Side chains at the interface of a minibinder and a PAS domain protein

The target is a PAS domain-containing protein from Mycobacteriaceae, and the sequence shown may be a single domain of it.

Target sequence: MHERRHLPPPTSAEGYLRQLPALALLDRLPTPMLGVELDGGIAYANPSCAGMLGYGDTATLSRSRLPHLLAGSEGRAPADCVETLRRSASAVVQWNHLEGYVIRGMVSSPMLLRKGDTLLLIGIVDVTDWLWETEYAHSG

Its site combines a helical stretch (Thr128, Asp129, Leu131, Trp132 and Glu133), strand residues including Tyr101, Val102 and Arg104, and nearby loops. The binder is a 64-residue minibinder that faces this site with its second and third helices.

Starting binder sequence: SSEEKARLIKELKEAITDKGLNIGRNMAAEAVDAGKLTNEDAREVREHFRRVKREREAAEARRQ

Co-folded model of the target and the binder:
């Protein structure tokens, strides 16, 4: 039996939001979320991220490592891959889908921004089809 | 060469149909990025992609 705190019902929307566990919110987000350790290990992935990259579940995705997930990065040192990702805020990054094609995902600024943080937590927006449809719409 | 482009366009359209929407799109995007197709050439491939995608979405809707 795990311990539970009994809190009074919230009297405001803000009060309700403050009671929600952060991990439960991340798990339910439609936005792919990924947490990467400085050694390239995958500490967290939500179901949306697993789906985006073609993994059957988050556990399978979490057994992978960042160099395997970034297109063209096999054999790169994991710390270099993490640094590349950290520097890619608001940029499109290419990710390997498990079926062998590339997902173009725009990465967020890191969500956990303290100097010395050992976890890089980002959101990813899949823009693959959008870029395919719009990048080439106006060329000559 | 004009013949190389026509052959490549045909191959990319076949890949979209036979290998799948995502794999075929990936091959087409790589061809444009490598300079093997212009964006104008790629329009024909994109039109085929949309047609196959629409067809498959309709098929999925009927299954559900």
């Amino acid at each position: 039996m795990h311990e539970r705190r009994h809190l009074p019902p919230p009297t405001s929307a803000e009060g309700y939001l403050r009671q929600l566990p952060a991990l439960a919110l991340l798990d339910r987000l439609p936005t792919p979320m990924l947490g990467v350790e400085l050694d390239g290990g995958i500490a967290y992935a939500n179901p949306s991220c697993a789906g985006m990259l073609g993994y059957g579940d988050t556990a399978t995705l979490s057994r992978s490592r960042l160099p395997h997930l970034l297109a063209g990065s096999e054999g790169r040192a994991p710390a270099d891959c993490v640094e590349t990702l950290r520097r890619s805020a608001s940029a499109v990054v290419q990710w390997n889908h498990l079926e062998g094609y590339v997902i173009r995902g725009m990465v967020s600024s890191p969500m956990l921004l303290r100097k010395g943080d050992t976890l890089l937590l980002i959101g990813i927006v899949d823009v693959t089809d959008w870029l395919w449809e719009t990048e080439y719409a106006h060329s000559g | 060469s004009s013949e190389e482009k026509a052959r490549l366009i045909k191959e990319l359209k076949e890949a979209i149909t036979d290998k799948g929407l995502n794999i075929g799109r990936n091959m087409a995007a790589e061809a444009v990025d490598a300079g093997k197709l212009t964006n104008e050439d790629a329009r024909e491939v994109r039109e085929h992609f949309r047609r196959v995608k629409r067809e498959r979405e309709a098929a999925e809707a009927r299954r559900q």

All structures and binding outcomes here are computed predictions, and none comes from an experiment. Each candidate carries mutations in the binder and is compared with the parent sequence, meaning the best design up to that point.

Q: Should a candidate with Glu40 to Ser and Lys53 to His bind the target worse than the parent sequence?

A: Yes, it is predicted to bind worse. Both positions lie in helix 3, where Glu40 has no lasting target contact and Lys53 forms a salt bridge with the target's Asp129. Histidine is shorter and mostly uncharged, so losing that bridge is a plausible cause, but the candidate has no reliable pose and neither mutation is tested alone.

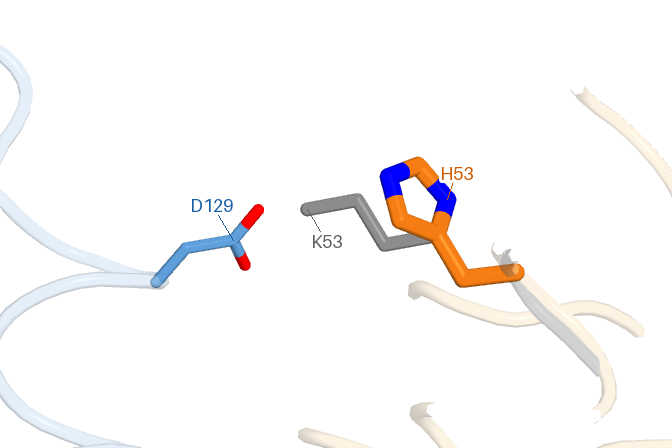
Lys53 to His is overlaid on the parent pose near target Asp129, with the old side chain gray, the new one orange and the target blue. Throughout, dashed lines are the polar contacts of just the one model drawn; only those that persist from model to model count as bonds in the text.

Q: Is Asn22 to Met, together with Arg50 to Asn, expected to increase affinity?

A: No, a decrease is expected. Asn22 in helix 2 rests against the target's Tyr101 and hydrogen-bonds to it, while Arg50 in helix 3 lies against the target's Glu133. Methionine is a poor hydrogen-bond partner, and asparagine offers glutamate no positive charge. Either could matter, and the candidate's placement is uncertain.

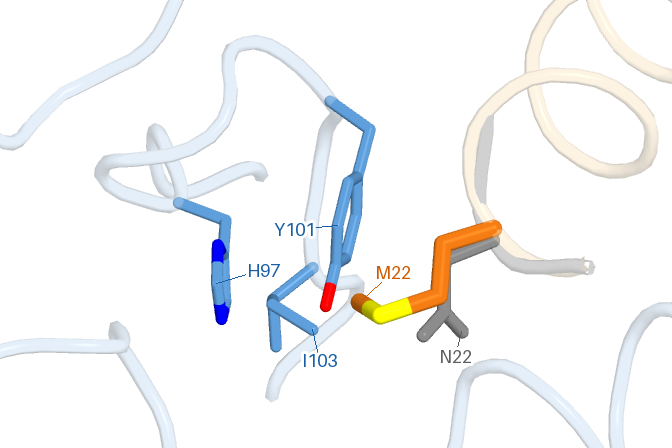
Asn22 to Met is overlaid on the parent pose beside target His97, Tyr101 and Ile103.

Q: Judge Ala28 to Gly: does predicted binding drop?

A: Yes, it drops. The methyl group of Ala28, in helix 2, sits against the target's Trp132. Glycine removes that group and tends to loosen helices, which may explain why no convincing bound arrangement emerges.

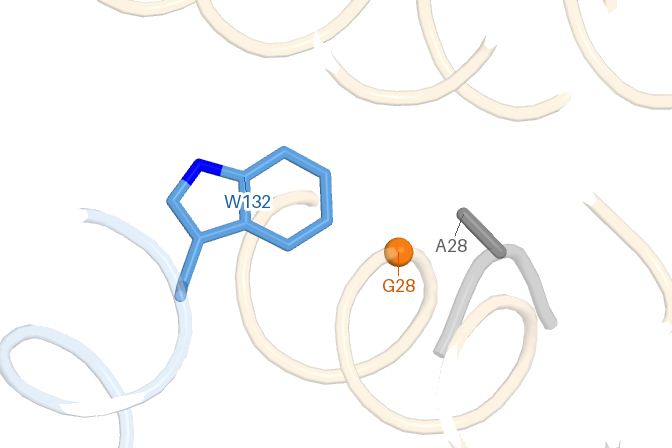
Ala28 to Gly is shown beside target Trp132.

Q: Is Ala29 to Phe tolerated without loss of affinity?

A: Yes, and predicted affinity improves greatly. Ala29 in helix 2 only grazes the target's Trp132 and Tyr136, whereas phenylalanine packs against its Arg104, Leu131 and Trp132. The ring probably fills space that alanine leaves empty, outweighing a lost contact between binder Asn39 and target Tyr136. This candidate becomes the parent sequence.

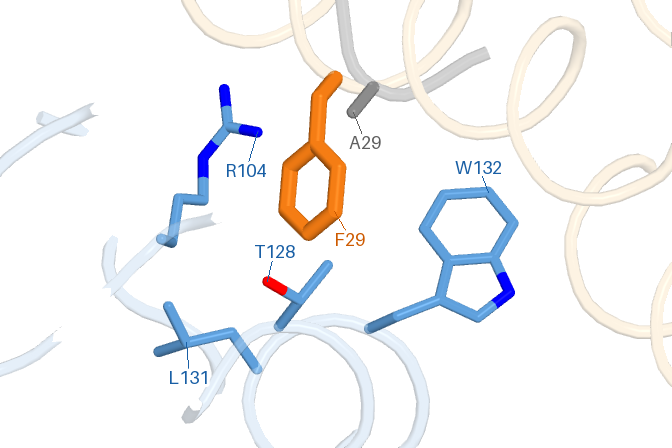
Ala29 to Phe is shown among target Arg104, Thr128, Leu131 and Trp132.

Q: Should Phe49 to Thr bind worse than the parent sequence?

A: Yes, it is predicted to bind far worse. Phe49 in helix 3 presses against the target's Trp132, which threonine scarcely reaches. A small, partly polar side chain seems unable to replace the broad ring as a cover for tryptophan.

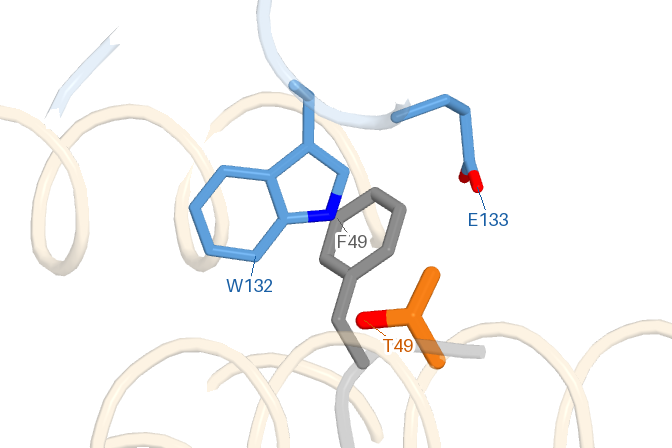
Phe49 to Thr appears with target Trp132 and Glu133.

Q: Is Arg25 to Val expected to increase affinity?

A: No, a large decrease is expected. Arg25 in helix 2 lies along the target's Thr128 and Trp132 and forms a salt bridge with its Asp129. Valine has neither the reach nor the charge for this, a likely reason the candidate cannot be placed with confidence.

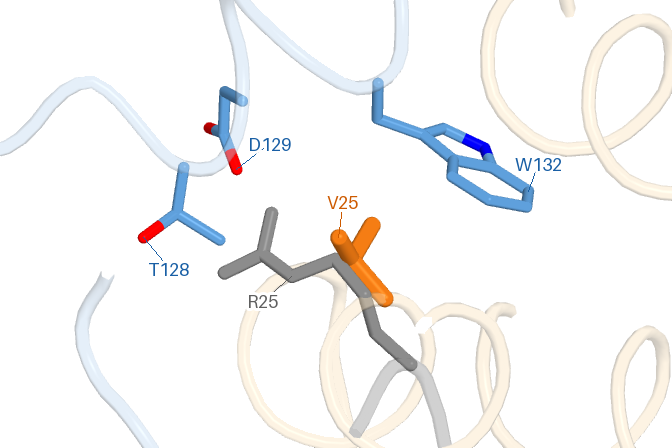
Arg25 to Val appears with target Thr128, Asp129 and Trp132.

Q: Judge Arg25 to Leu: does predicted binding drop?

A: Yes, it drops sharply. Leucine is longer than valine and better suited to a helix, yet it too yields no dependable pose. Hydrophobic bulk apparently cannot stand in for an arginine that both packs and pairs with the target's Asp129.

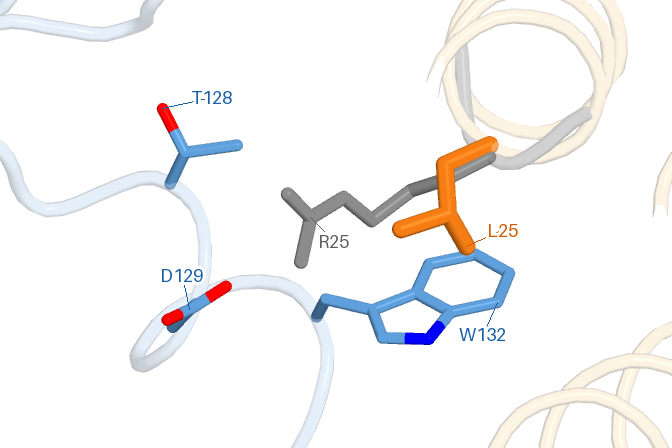
Arg25 to Leu is overlaid on the parent pose near target Thr128, Asp129 and Trp132.

Q: Are Arg25 to Asn and Phe49 to Val tolerated together?

A: No, much of the predicted affinity is lost. Asparagine is polar but cannot form a salt bridge with the target's Asp129, and both mutations shorten side chains that touch its Trp132. The bound geometry is unresolved, and the loss cannot be divided between them.

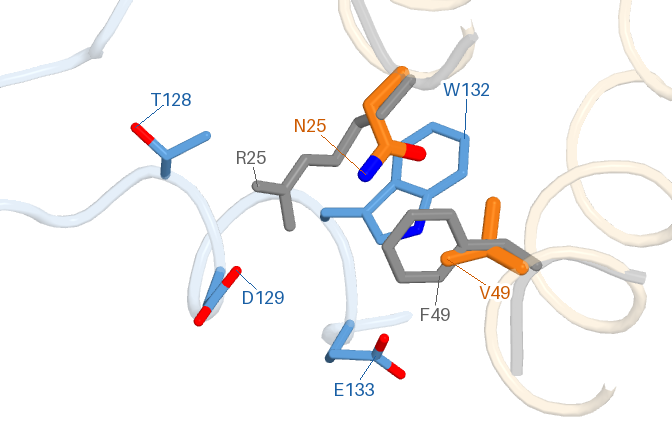
Arg25 to Asn and Phe49 to Val are overlaid on the parent pose near target Thr128, Asp129, Trp132 and Glu133.

Q: Should Phe29 to Thr bind worse than the parent sequence?

A: Yes, weaker binding is predicted. Threonine gives up the ring's packing against the target's Arg104 and Leu131 and, like alanine, only brushes Trp132, suggesting that this position needs bulk. Binder Asp33 also loses a salt bridge with target Arg104, and a new one between binder Lys53 and target Glu133 does not appear to compensate.

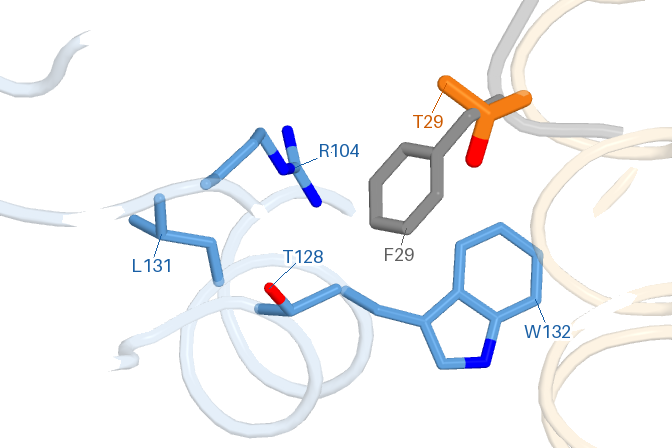
Phe29 to Thr is shown among target Arg104, Thr128, Leu131 and Trp132.

Q: Are Asn26 to Gln and Phe49 to Tyr together expected to increase affinity?

A: No, a large decrease is expected. Asn26 in helix 2 touches the target's Tyr101 and hydrogen-bonds to the backbone of its Val102. Glutamine's extra length could spoil that bond, or tyrosine's hydroxyl could fit poorly near the target's Trp132. With paired mutations and no trustworthy pose, both remain possibilities.

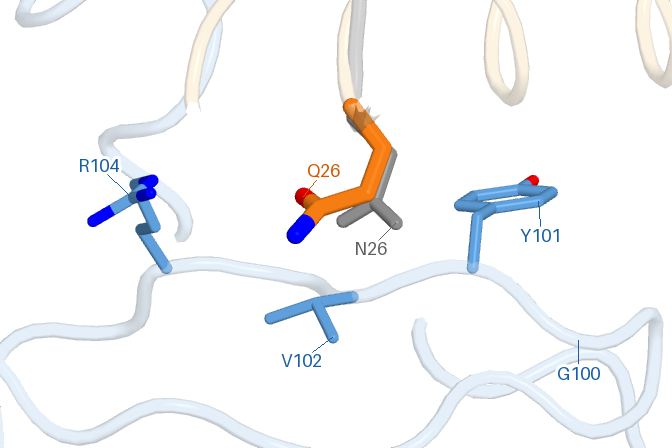
Asn26 to Gln appears with target Gly100, Tyr101, Val102 and Arg104.

Q: Judge Arg25 to Thr: does predicted binding drop?

A: Yes, it falls steeply. No clear binding mode emerges. Threonine's hydroxyl can form hydrogen bonds, but on so short and neutral a side chain it presumably cannot replace arginine's link to the target's Asp129.

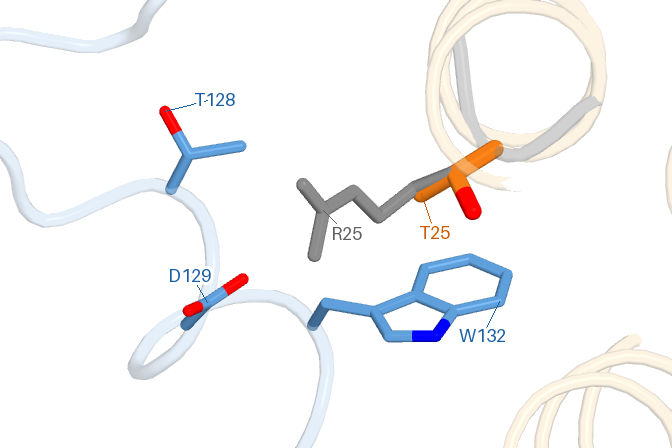
Arg25 to Thr is overlaid on the parent pose near target Thr128, Asp129 and Trp132.

Q: Are Arg25 to Glu and Ala28 to Ile tolerated without loss of affinity?

A: No, a large loss is predicted. Glutamate would bring a negative charge toward the target's acidic Asp129, and isoleucine might crowd the target's Trp132 where alanine fits. The modelled complex is too uncertain to confirm either effect.

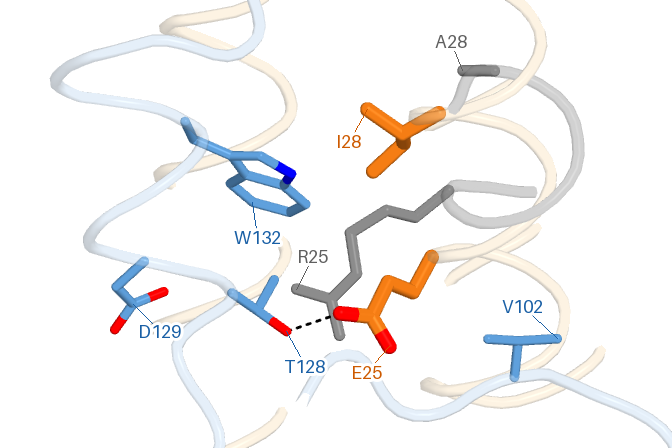
Arg25 to Glu and Ala28 to Ile appear with target Val102, Thr128, Asp129 and Trp132.

Q: Should Arg50 to Tyr bind worse than the parent sequence?

A: Yes, it is predicted to bind far worse. In this parent sequence, Arg50 both touches the target's Glu133 and forms a salt bridge with it. Tyrosine hydrogen-bonds to Glu133 instead and packs against it and Trp132. Binder Lys19, Asn26 and Asn39 also gain contacts with target Glu99, Val102 and Ser139, respectively. These contacts do not explain so large a loss.

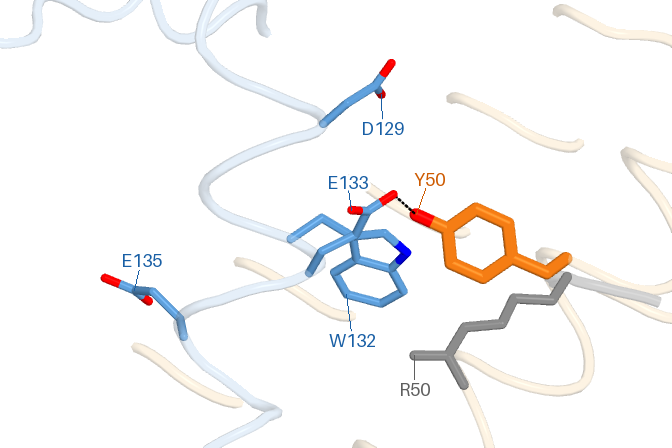
Arg50 to Tyr is shown near target Asp129, Trp132, Glu133 and Glu135.

Q: Is Arg25 to Glu on its own expected to increase affinity?

A: No, a large decrease is expected. Reversing the charge probably turns attraction to the target's Asp129 into repulsion, and again no reliable pose results. Since glutamate alone is this damaging, its earlier pairing says little about isoleucine at binder position 28.

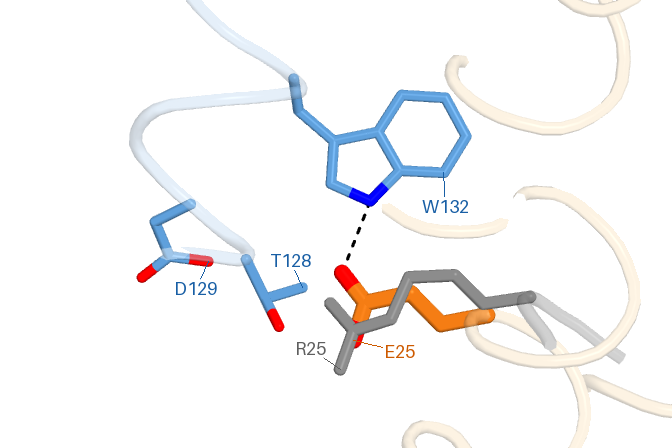
Arg25 to Glu appears with target Thr128, Asp129 and Trp132.

Q: Judge Arg25 to His with Val45 to Met: does predicted binding drop?

A: Yes, it drops a long way. Histidine lacks the length and steady charge that arginine offers the target's Asp129, while methionine replaces a helix 3 valine that touches the target's Trp132. The candidate's placement is unclear. The other results at position 25 make histidine the suspect, leaving methionine's effect unknown.

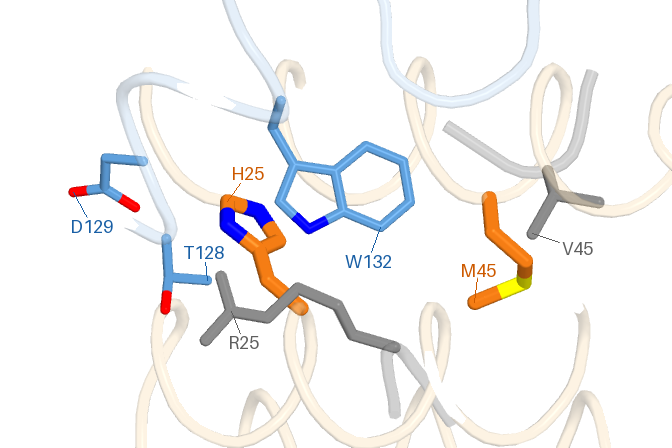
Arg25 to His and Val45 to Met appear with target Thr128, Asp129 and Trp132.

Q: Is Val45 to Ile tolerated without loss of affinity?

A: Yes, and predicted affinity even improves. Both side chains rest on the target's Trp132, but isoleucine keeps valine's branching while adding a carbon, which may make the fit closer. Binder Asn39 also gains a hydrogen bond to the backbone of target Glu135. Ile45 joins Phe29 in the parent sequence.

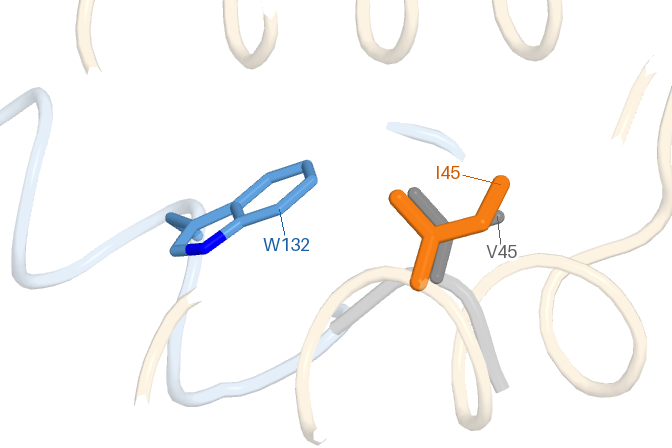
Val45 to Ile is shown beside target Trp132.

Q: Should Ala42 to Leu with Arg50 to His bind worse than the parent sequence?

A: No, it is predicted to bind better. Ala42 in helix 3 has no consistent target contact, whereas leucine reaches the target's Trp132. Histidine trades the salt bridge with target Glu133 for a hydrogen bond. Elsewhere, binder Asn26 now packs against target Val102, and binder Arg46 hydrogen-bonds to the backbone of Trp132.

Fuller burial of the tryptophan may help, but neither mutation can be credited alone. Tyrosine at position 50 makes the same trade and fares badly, so the type of bond to Glu133 does not by itself settle the outcome. Both mutations are carried forward.

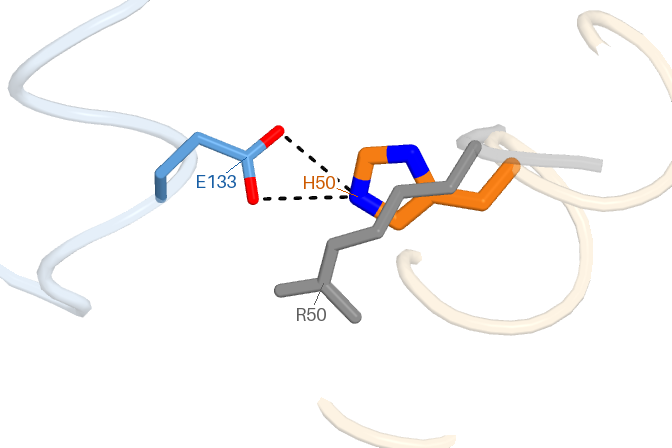
Arg50 to His is shown beside target Glu133.

Q: Is Asp33 to Ile expected to increase affinity?

A: No, a large decrease is expected. Asp33 in helix 2 forms a salt bridge with the target's Arg104, whereas isoleucine only skims that residue and the target's Gln94. Losing the charge pair is the likely cost, despite a new contact between binder Lys19 and target Glu99.

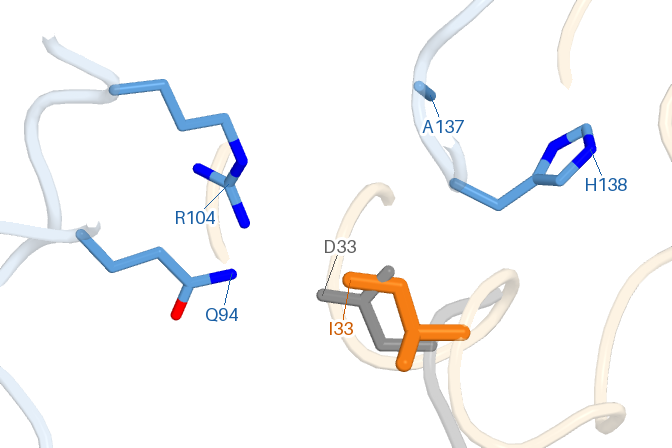
Asp33 to Ile appears with target Gln94, Arg104, Ala137 and His138.

The best design overall carries Ala29 to Phe, Ala42 to Leu, Val45 to Ile and Arg50 to His. It is predicted to bind far better than the starting design, and its interface is modelled with confidence.

Final binder sequence: SSEEKARLIKELKEAITDKGLNIGRNMAFEAVDAGKLTNEDLREIREHFHRVKREREAAEARRQ

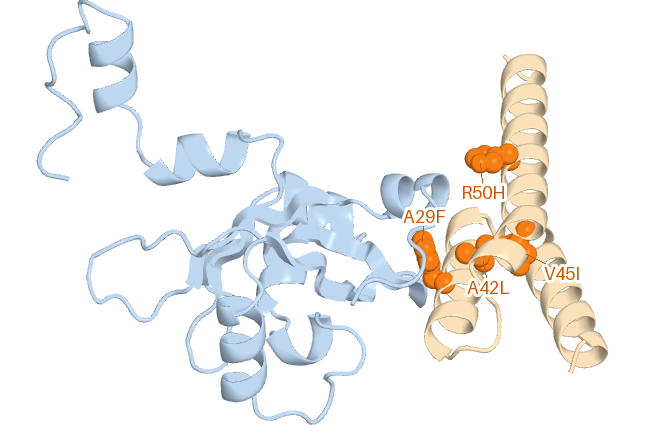
The whole final complex shows the target in pale blue and the binder in pale orange, with side chains that differ from the start as orange spheres.

The predictions favor a binder that surrounds the target's Trp132 with nonpolar surface. Helix 2 supplies Ala28 and the large ring of Phe29, which also reaches target Arg104, Leu131 and Ala137. Helix 3 supplies Leu42, Ile45 and Phe49, with Arg46 alongside.

Around this core, they favor matched charges: arginine at binder position 25 for target Asp129, and aspartate at 33 for target Arg104. Binder Asn22, Ile23 and Asn26 meet the target strand at Tyr101 and Val102, although none is varied alone. Histidine at 50, facing target Glu133, is supported only in company with Leu42.

The predictions argue against replacing the binder's Arg25, placing small side chains at 29 or 49, or using glycine at 28, isoleucine at 33 or tyrosine at 50. They favor filling the space around the target's tryptophan while keeping the salt bridges to its Asp129 and Arg104.